Nanobody design against a Mesorhizobium DUF2188 domain-containing protein

The target was a DUF2188 domain-containing protein from Mesorhizobium: MGHVRYFISKTGDQWLVRFDGKDYPYSAYTEAVRAAVKAASSVSATGYGAEVLVQGVDGKWRTEWPID

The starting nanobody, numbered sequentially rather than by an antibody scheme, was: EVQLVESGGGLVQPGGSLTLSCAASGSTSNIDAMAWYRQAPGKKRELVAGILIVGATKYMDSVKGRFTISRDNAKNSVYLQMNSLRAEDTAVYYCAARPPPYYRSSDSFDYWGQGTLVTVSS

A model of the two together, with the target as the first chain:
């Protein structure tokens, strides 16, 4: 295991955070990012690598967090 | 596009403090992350601190507890409060910004300032 990833994508008018096979809907991009980053930060504190990825309008996944 | 202008660099004694400022102009509604990087002579540029528009922050280990990044979204500005400065903090400090990943074509920071020199010396 070495790395936990939170995936954010837009579906219709909602932003979904996907983790562990489950989708959690949010109405705003910033709310989805806030939730995913909070979760990733908590996981990182336990010694696991963690990151938040966002799907762009082109379909490609890009890193939102951590900042590096 | 986005223009970034740093200010606040200078000469300070060890143990002193400085505040760096970076003002963004242009298409600033398209900024998600802002950060401060630094580069000392003969060294690679390194992330000092970063902040997302949602407020989440990240610091390099050697500056934790001494430096504080903050942003003022109304002024499109980011700040770095540097306390308890040490000789090893001497570097050119660069402000950087990037748009949300939804609109980006890469993971790199897209916009960079010209840099401001911080010298910590007795």
């Amino acid at each position: 295991m070495g790395h936990v990833r939170y995936f954010i994508s837009k579906t219709g008018d909602q932003w979904l955070v996907r983790f562990d096979g489950k989708d959690y809907p949010y109405s705003a991009y910033t709310e989805a990012v806030r939730a995913a980053v909070k979760a990733a930060s908590s996981v990182s504190a336990t010694g696991y690598g963690a990151e938040v990825l966002v799907q762009g309008v082109d379909g490609k996944w890009r890193t939102e967090w951590p900042i590096d | 596009e986005v223009q970034l202008v740093e200010s606040g660099g200078g000469l300070v004694q060890p143990g002193g403090s400085l505040t760096l400022s970076c003002a963004a102009s242009g298409s600033t509604s398209n900024i998600d992350a802002m950060a401060w990087y630094r580069q000392a002579p003969g060294k690679k540029r390194e992330l000092v601190a970063g902040i997302l528009i949602v407020g989440a922050t990240k610091y390099m280990d050697s500056v934790k507890g001494r430096f504080t990044i903050s942003r003022d979204n109304a002024k499109n500005s980011v700040y770095l409060q540097m306390n308890s400065l040490r000789a090893e903090d001497t570097a050119v400090y660069y402000c950087a910004a990037r748009p949300p990943p939804y609109y980006r074509s890469s993971d790199s920071f897209d916009y960079w300032g010209q840099g401001t020199l911080v010298t910590v010396s007795s």

All structures and binding effects here were predicted by computer, and none was measured.

1. We began with the swap L52E in CDR2, where leucine lay against the target's E64, W65 and I67. The sequence containing it was predicted to bind far more loosely and had no reliable placement. Glutamate probably spoiled a hydrophobic contact while bringing negative charge near E64. The starting design remained the parent, the best so far, on which each round built.

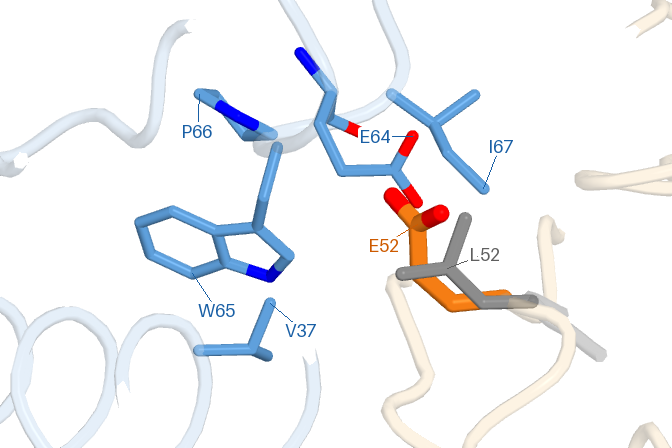
L52E near target E64, W65 and I67, with the old side chain gray, the new one orange and target residues blue. Here and below, any dashes link polar atoms that lie close in one sampled model; some don't hold up in repeat predictions, and the text doesn't count them.

2. Next came I51Y and Y102I. I51 grazed target I67, while Y102 in CDR3 rested on target K10, W15, G56 and V57. With these swaps, predicted affinity fell. Y51 stayed peripheral, and I102 kept a backbone hydrogen bond to V57 but packed against target W15 and Y29. Losing the broad aromatic ring may have hurt, though neither swap was tested alone.

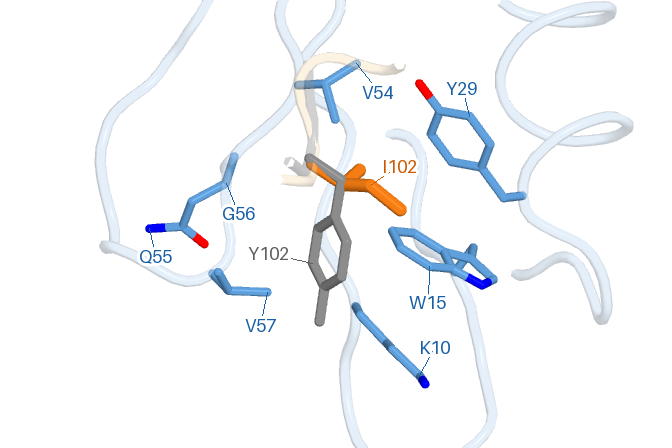
Y102I beside target K10, W15, Y29 and V57.

3. When we made Y102R, replacing that same tyrosine, predicted binding stayed about level, and the parent was retained. Arginine kept the packing against target W15 and V57, along with the backbone bond. Those contacts, with new ones from binder Y103 and D107, may have offset its repulsion from target K10.

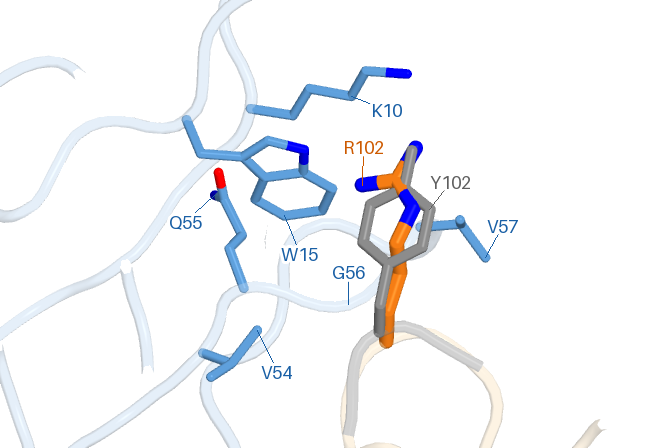
Y102R beside target K10, W15 and V57.

4. K58I replaced a CDR2 lysine that leaned on target P66. Computed against the parent, the outcome was essentially flat, and the swap was not kept. Isoleucine touched target W65 instead, apparently trading one contact for another of similar worth.

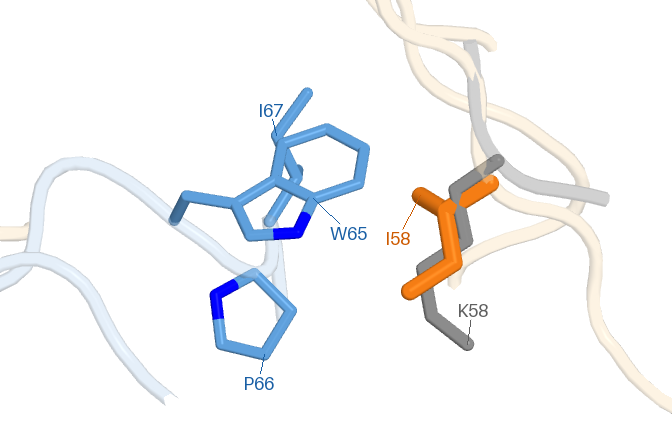
K58I near target W65, P66 and I67.

5. P100M and S105Y came together in CDR3, where P100 lay on target Y29 and S105 skimmed target R62. This sequence was predicted to bind more tightly and became the parent. M100 still met Y29, Y105 brushed target V57, and binder R98 gained a salt bridge to target E64. A flexible methionine may have let the loop settle, but either swap could have been responsible.

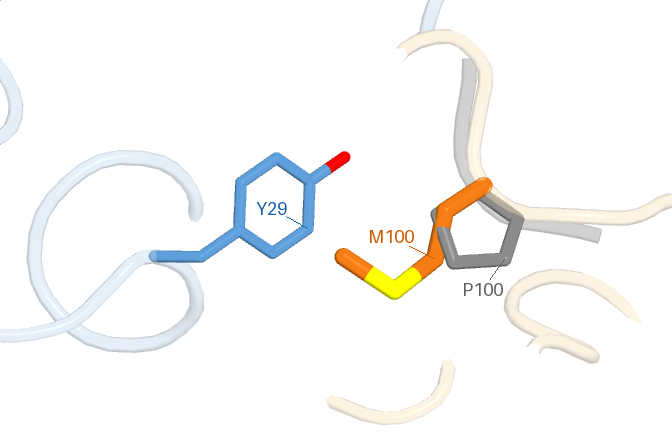
P100M beside target Y29.

6. R98G removed the CDR3 arginine that held target E64 by both a salt bridge and a hydrogen bond to its backbone. With this swap, predicted affinity fell steeply, and no dependable complex emerged. Glycine has no side chain to make either interaction and also loosens the backbone, so R98 was probably an anchor.

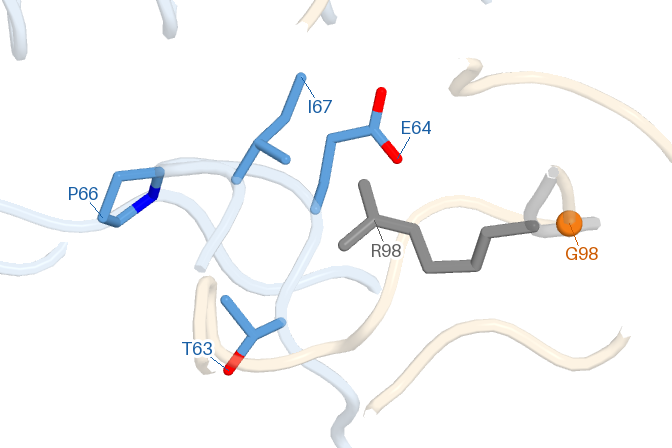
R98G laid onto the parent's pose, near target T63, E64 and I67.

7. D32 in CDR1 sat near the like-charged target E64, and L52 contacted target W65 and I67. When we made D32L and L52Y, predicted binding went down sharply, leaving the binder's position uncertain. Any relief from repulsion was evidently not enough. Tyrosine may have been too bulky for the leucine's place, although D32L could also have contributed.

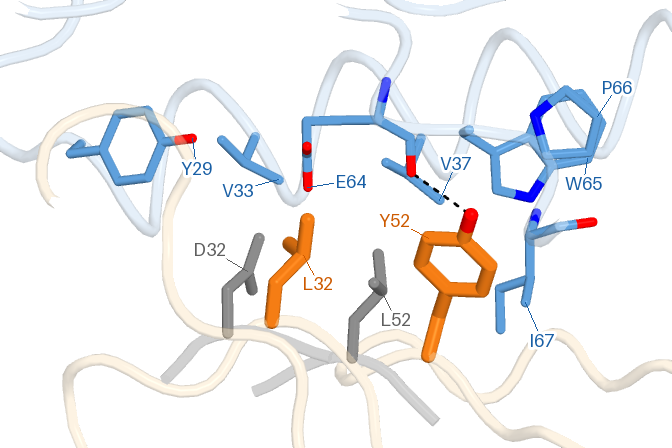
L52Y and D32L with target Y29, E64, W65 and I67.

8. A33D and M100E replaced a CDR1 alanine at the edge of target I67 and the methionine on target Y29. The computed outcome was strongly negative for binding, with no trustworthy arrangement of the two proteins. Either carboxylate might have been costly beside these largely nonpolar side chains, especially with target E64 nearby.

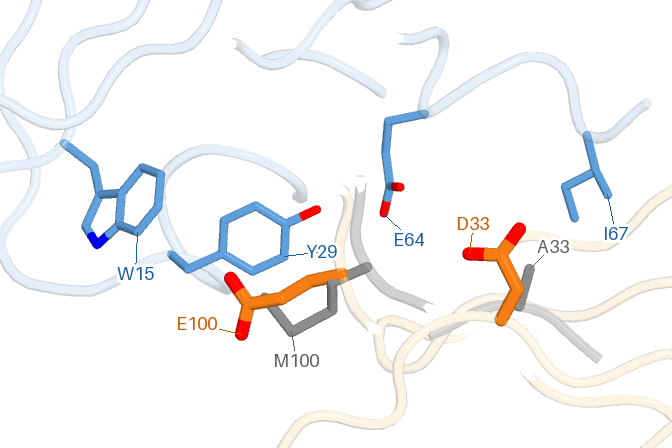
M100E and A33D with target W15, Y29, E64 and I67.

9. D32N and R98S changed two neighbors of target E64, the aspartate that shared its charge and the arginine that paired with it. The sequence containing both was predicted to bind far more loosely and could not be placed reliably. Given round 6, losing the arginine was the likelier cause.

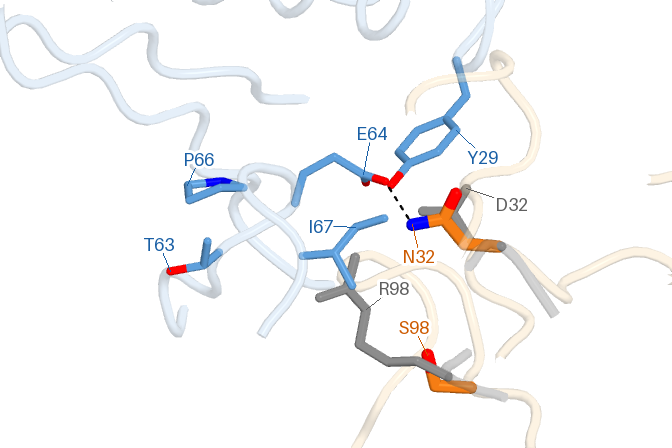
D32N and R98S near target Y29, T63 and E64.

10. G50A and Y102N altered a CDR2 glycine that grazed target I67 and the tyrosine spanning target K10, W15, G56 and V57. Through this pair, predicted affinity dropped greatly. N102 kept only W15. A50 pressed against I67, while framework L47 lost that contact and framework Y37 lost its hydrogen bond to target D68. Even a methyl group may have displaced the target's tail, though the two effects could not be separated.

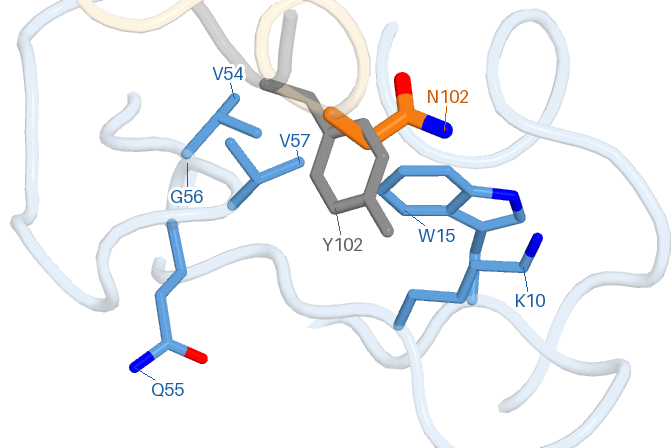
Y102N beside target K10, W15, G56 and V57.

11. When we made Y102D alone, at the same tyrosine, predicted binding went up, and this became the parent. Aspartate gave up the ring's packing and the backbone bond but formed a salt bridge with target K10. That pairing, unavailable to isoleucine, arginine or asparagine, probably supplied the gain. Since arginine had been tolerated, packing seemed a workable alternative here.

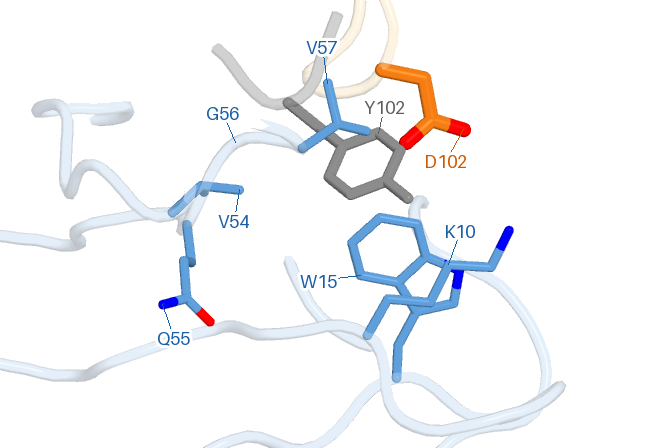
Y102D beside target K10, W15 and V57.

12. A56Q lengthened a CDR2 alanine that only just reached target V37 and W65. Against the parent, the computed outcome was strongly negative. Glutamine packed against both, but binder R104 lost its contacts with target R62 and T63. The longer side chain may have shifted the binder at the expense of CDR3.

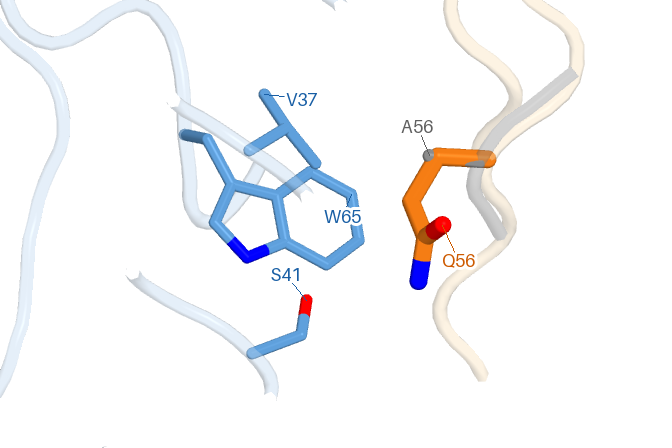
A56Q near target V37, S41 and W65.

13. D32L and D107E came next. In this parent, D32 hydrogen-bonded to target Y29, and D107 in CDR3 formed a salt bridge with target R62. The new sequence was predicted to bind much more loosely, without a credible bound structure. Leucine could not make that hydrogen bond, and glutamate may have been too long for the bridge, so either could have mattered.

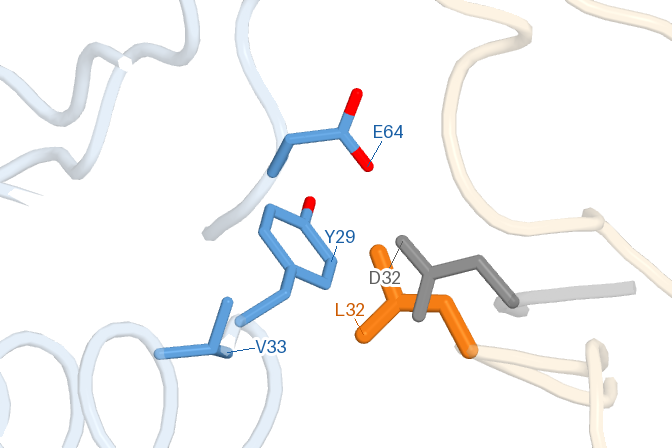
D32L near target Y29, V33 and E64.

14. P101I replaced the CDR3 proline nestled against target W15, Y29 and V54. With this swap, modelled affinity fell a long way. Isoleucine kept target V54 but met G56 and R62 in place of the two aromatics. Proline's compact, rigid ring probably suited both the pocket and the bend of the loop.

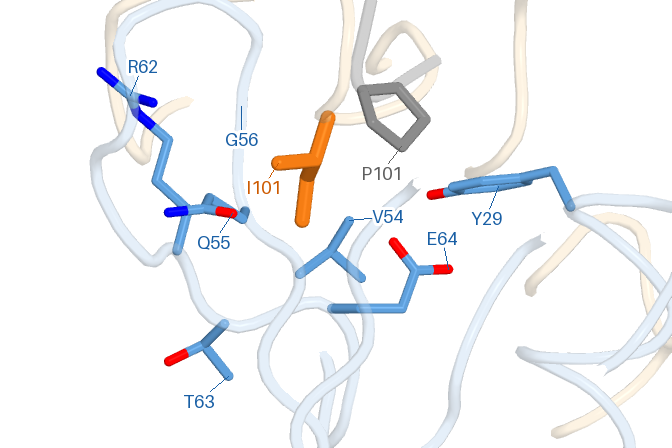
P101I among target Y29, V54, G56 and R62.

15. When we made A33I, enlarging the alanine that skimmed target I67, predicted binding went down. Isoleucine packed against target E64 and I67, but binder R98 lost both its bonds to E64. The added bulk apparently disturbed an interaction worth more than the new packing.

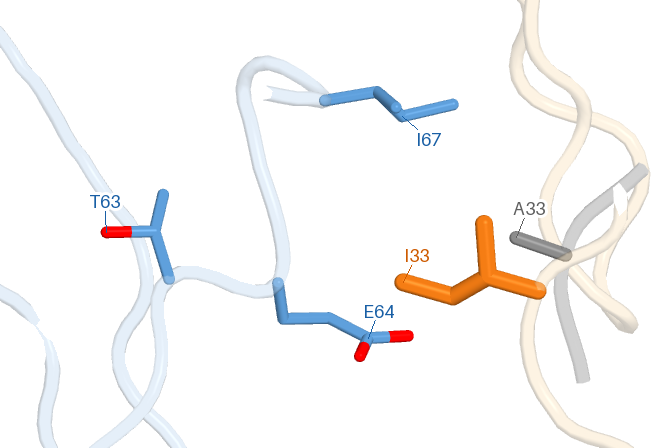
A33I near target T63, E64 and I67.

16. D102Y and F109Y changed the aspartate paired with target K10 and a CDR3 phenylalanine resting on target I67. The computed outcome was heavily negative for binding. Y102 recovered its earlier contacts but gave up the salt bridge, undoing round 11. Y109 found no lasting partner, and binder L47 lost target I67 and D68, suggesting that the added hydroxyl also unsettled this hydrophobic cluster.

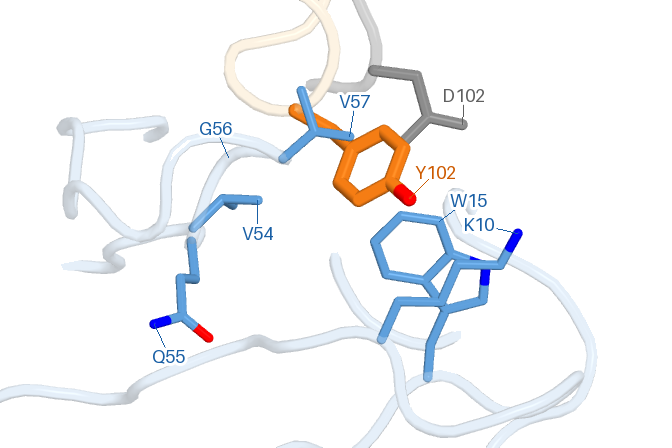
D102Y beside target K10, W15, G56 and V57.

17. P101G removed the proline ring from among target W15, Y29 and V54. The sequence containing it was predicted to bind far more loosely. Glycine offered only a backbone hydrogen bond to Y29. Together with round 14, this suggested that the site depended on proline's particular shape and stiffness.

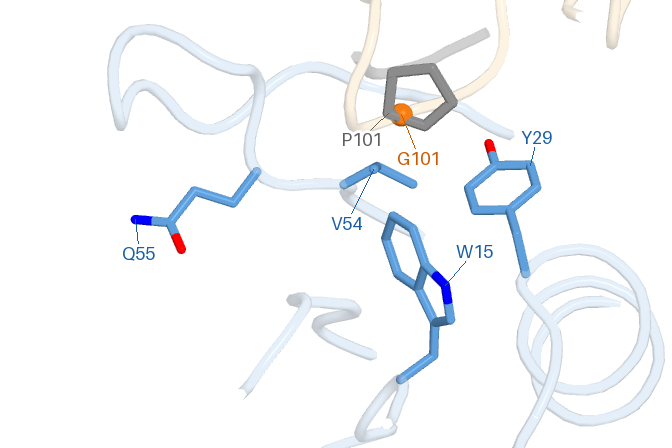
P101G among target W15, Y29 and V54.

18. G50N and P101W enlarged the glycine bordering target I67 and that same proline. With these swaps, predicted affinity fell sharply, and the binder had no convincing position. Crowding at either site was plausible, but there were no reliable contacts to show it.

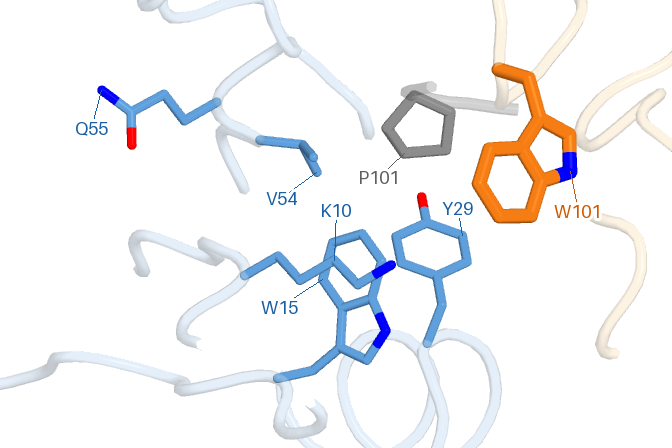
P101W laid onto the parent's pose, near target W15, Y29 and V54.

The best design came from round 11 and carried P100M, S105Y and Y102D. It was predicted to bind far better than the start, with moderate confidence in its interface.

Its sequence was: EVQLVESGGGLVQPGGSLTLSCAASGSTSNIDAMAWYRQAPGKKRELVAGILIVGATKYMDSVKGRFTISRDNAKNSVYLQMNSLRAEDTAVYYCAARPMPDYRYSDSFDYWGQGTLVTVSS

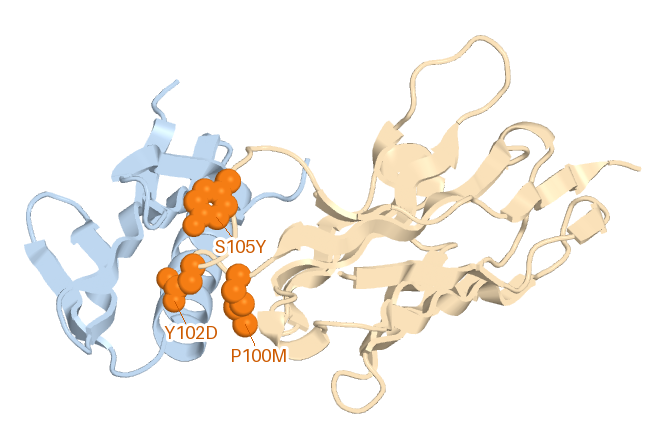
The whole final complex, with the target pale blue, the binder pale orange and the side chains that differ from the start as orange spheres.

So what did this target want? The predictions favored a CDR3 with matching charges, pairing binder R98 with target E64 and binder D102 with target K10. Binder R104 and D107 added bridges to target E64 and R62, respectively, though neither was tested alone. Proline was preferred at binder position 101, against target W15, Y29 and V54. Binder M100 on target Y29 and binder Y105 on target V57 and D58 were favored as a pair.

The favored models also surrounded target I67 with the binder's hydrophobic L47, L52 and F109. Binder V54 lay on the target helix at T30, V33 and R34, while binder D32 and Y37 hydrogen-bonded to target Y29 and the backbone of D68.

The predictions argued against removing the binder's R98 or P101, putting an acid at 52, or enlarging A33 or A56, and less directly against enlarging G50. At those small residues, extra packing repeatedly came with lost contacts elsewhere and weaker predicted binding.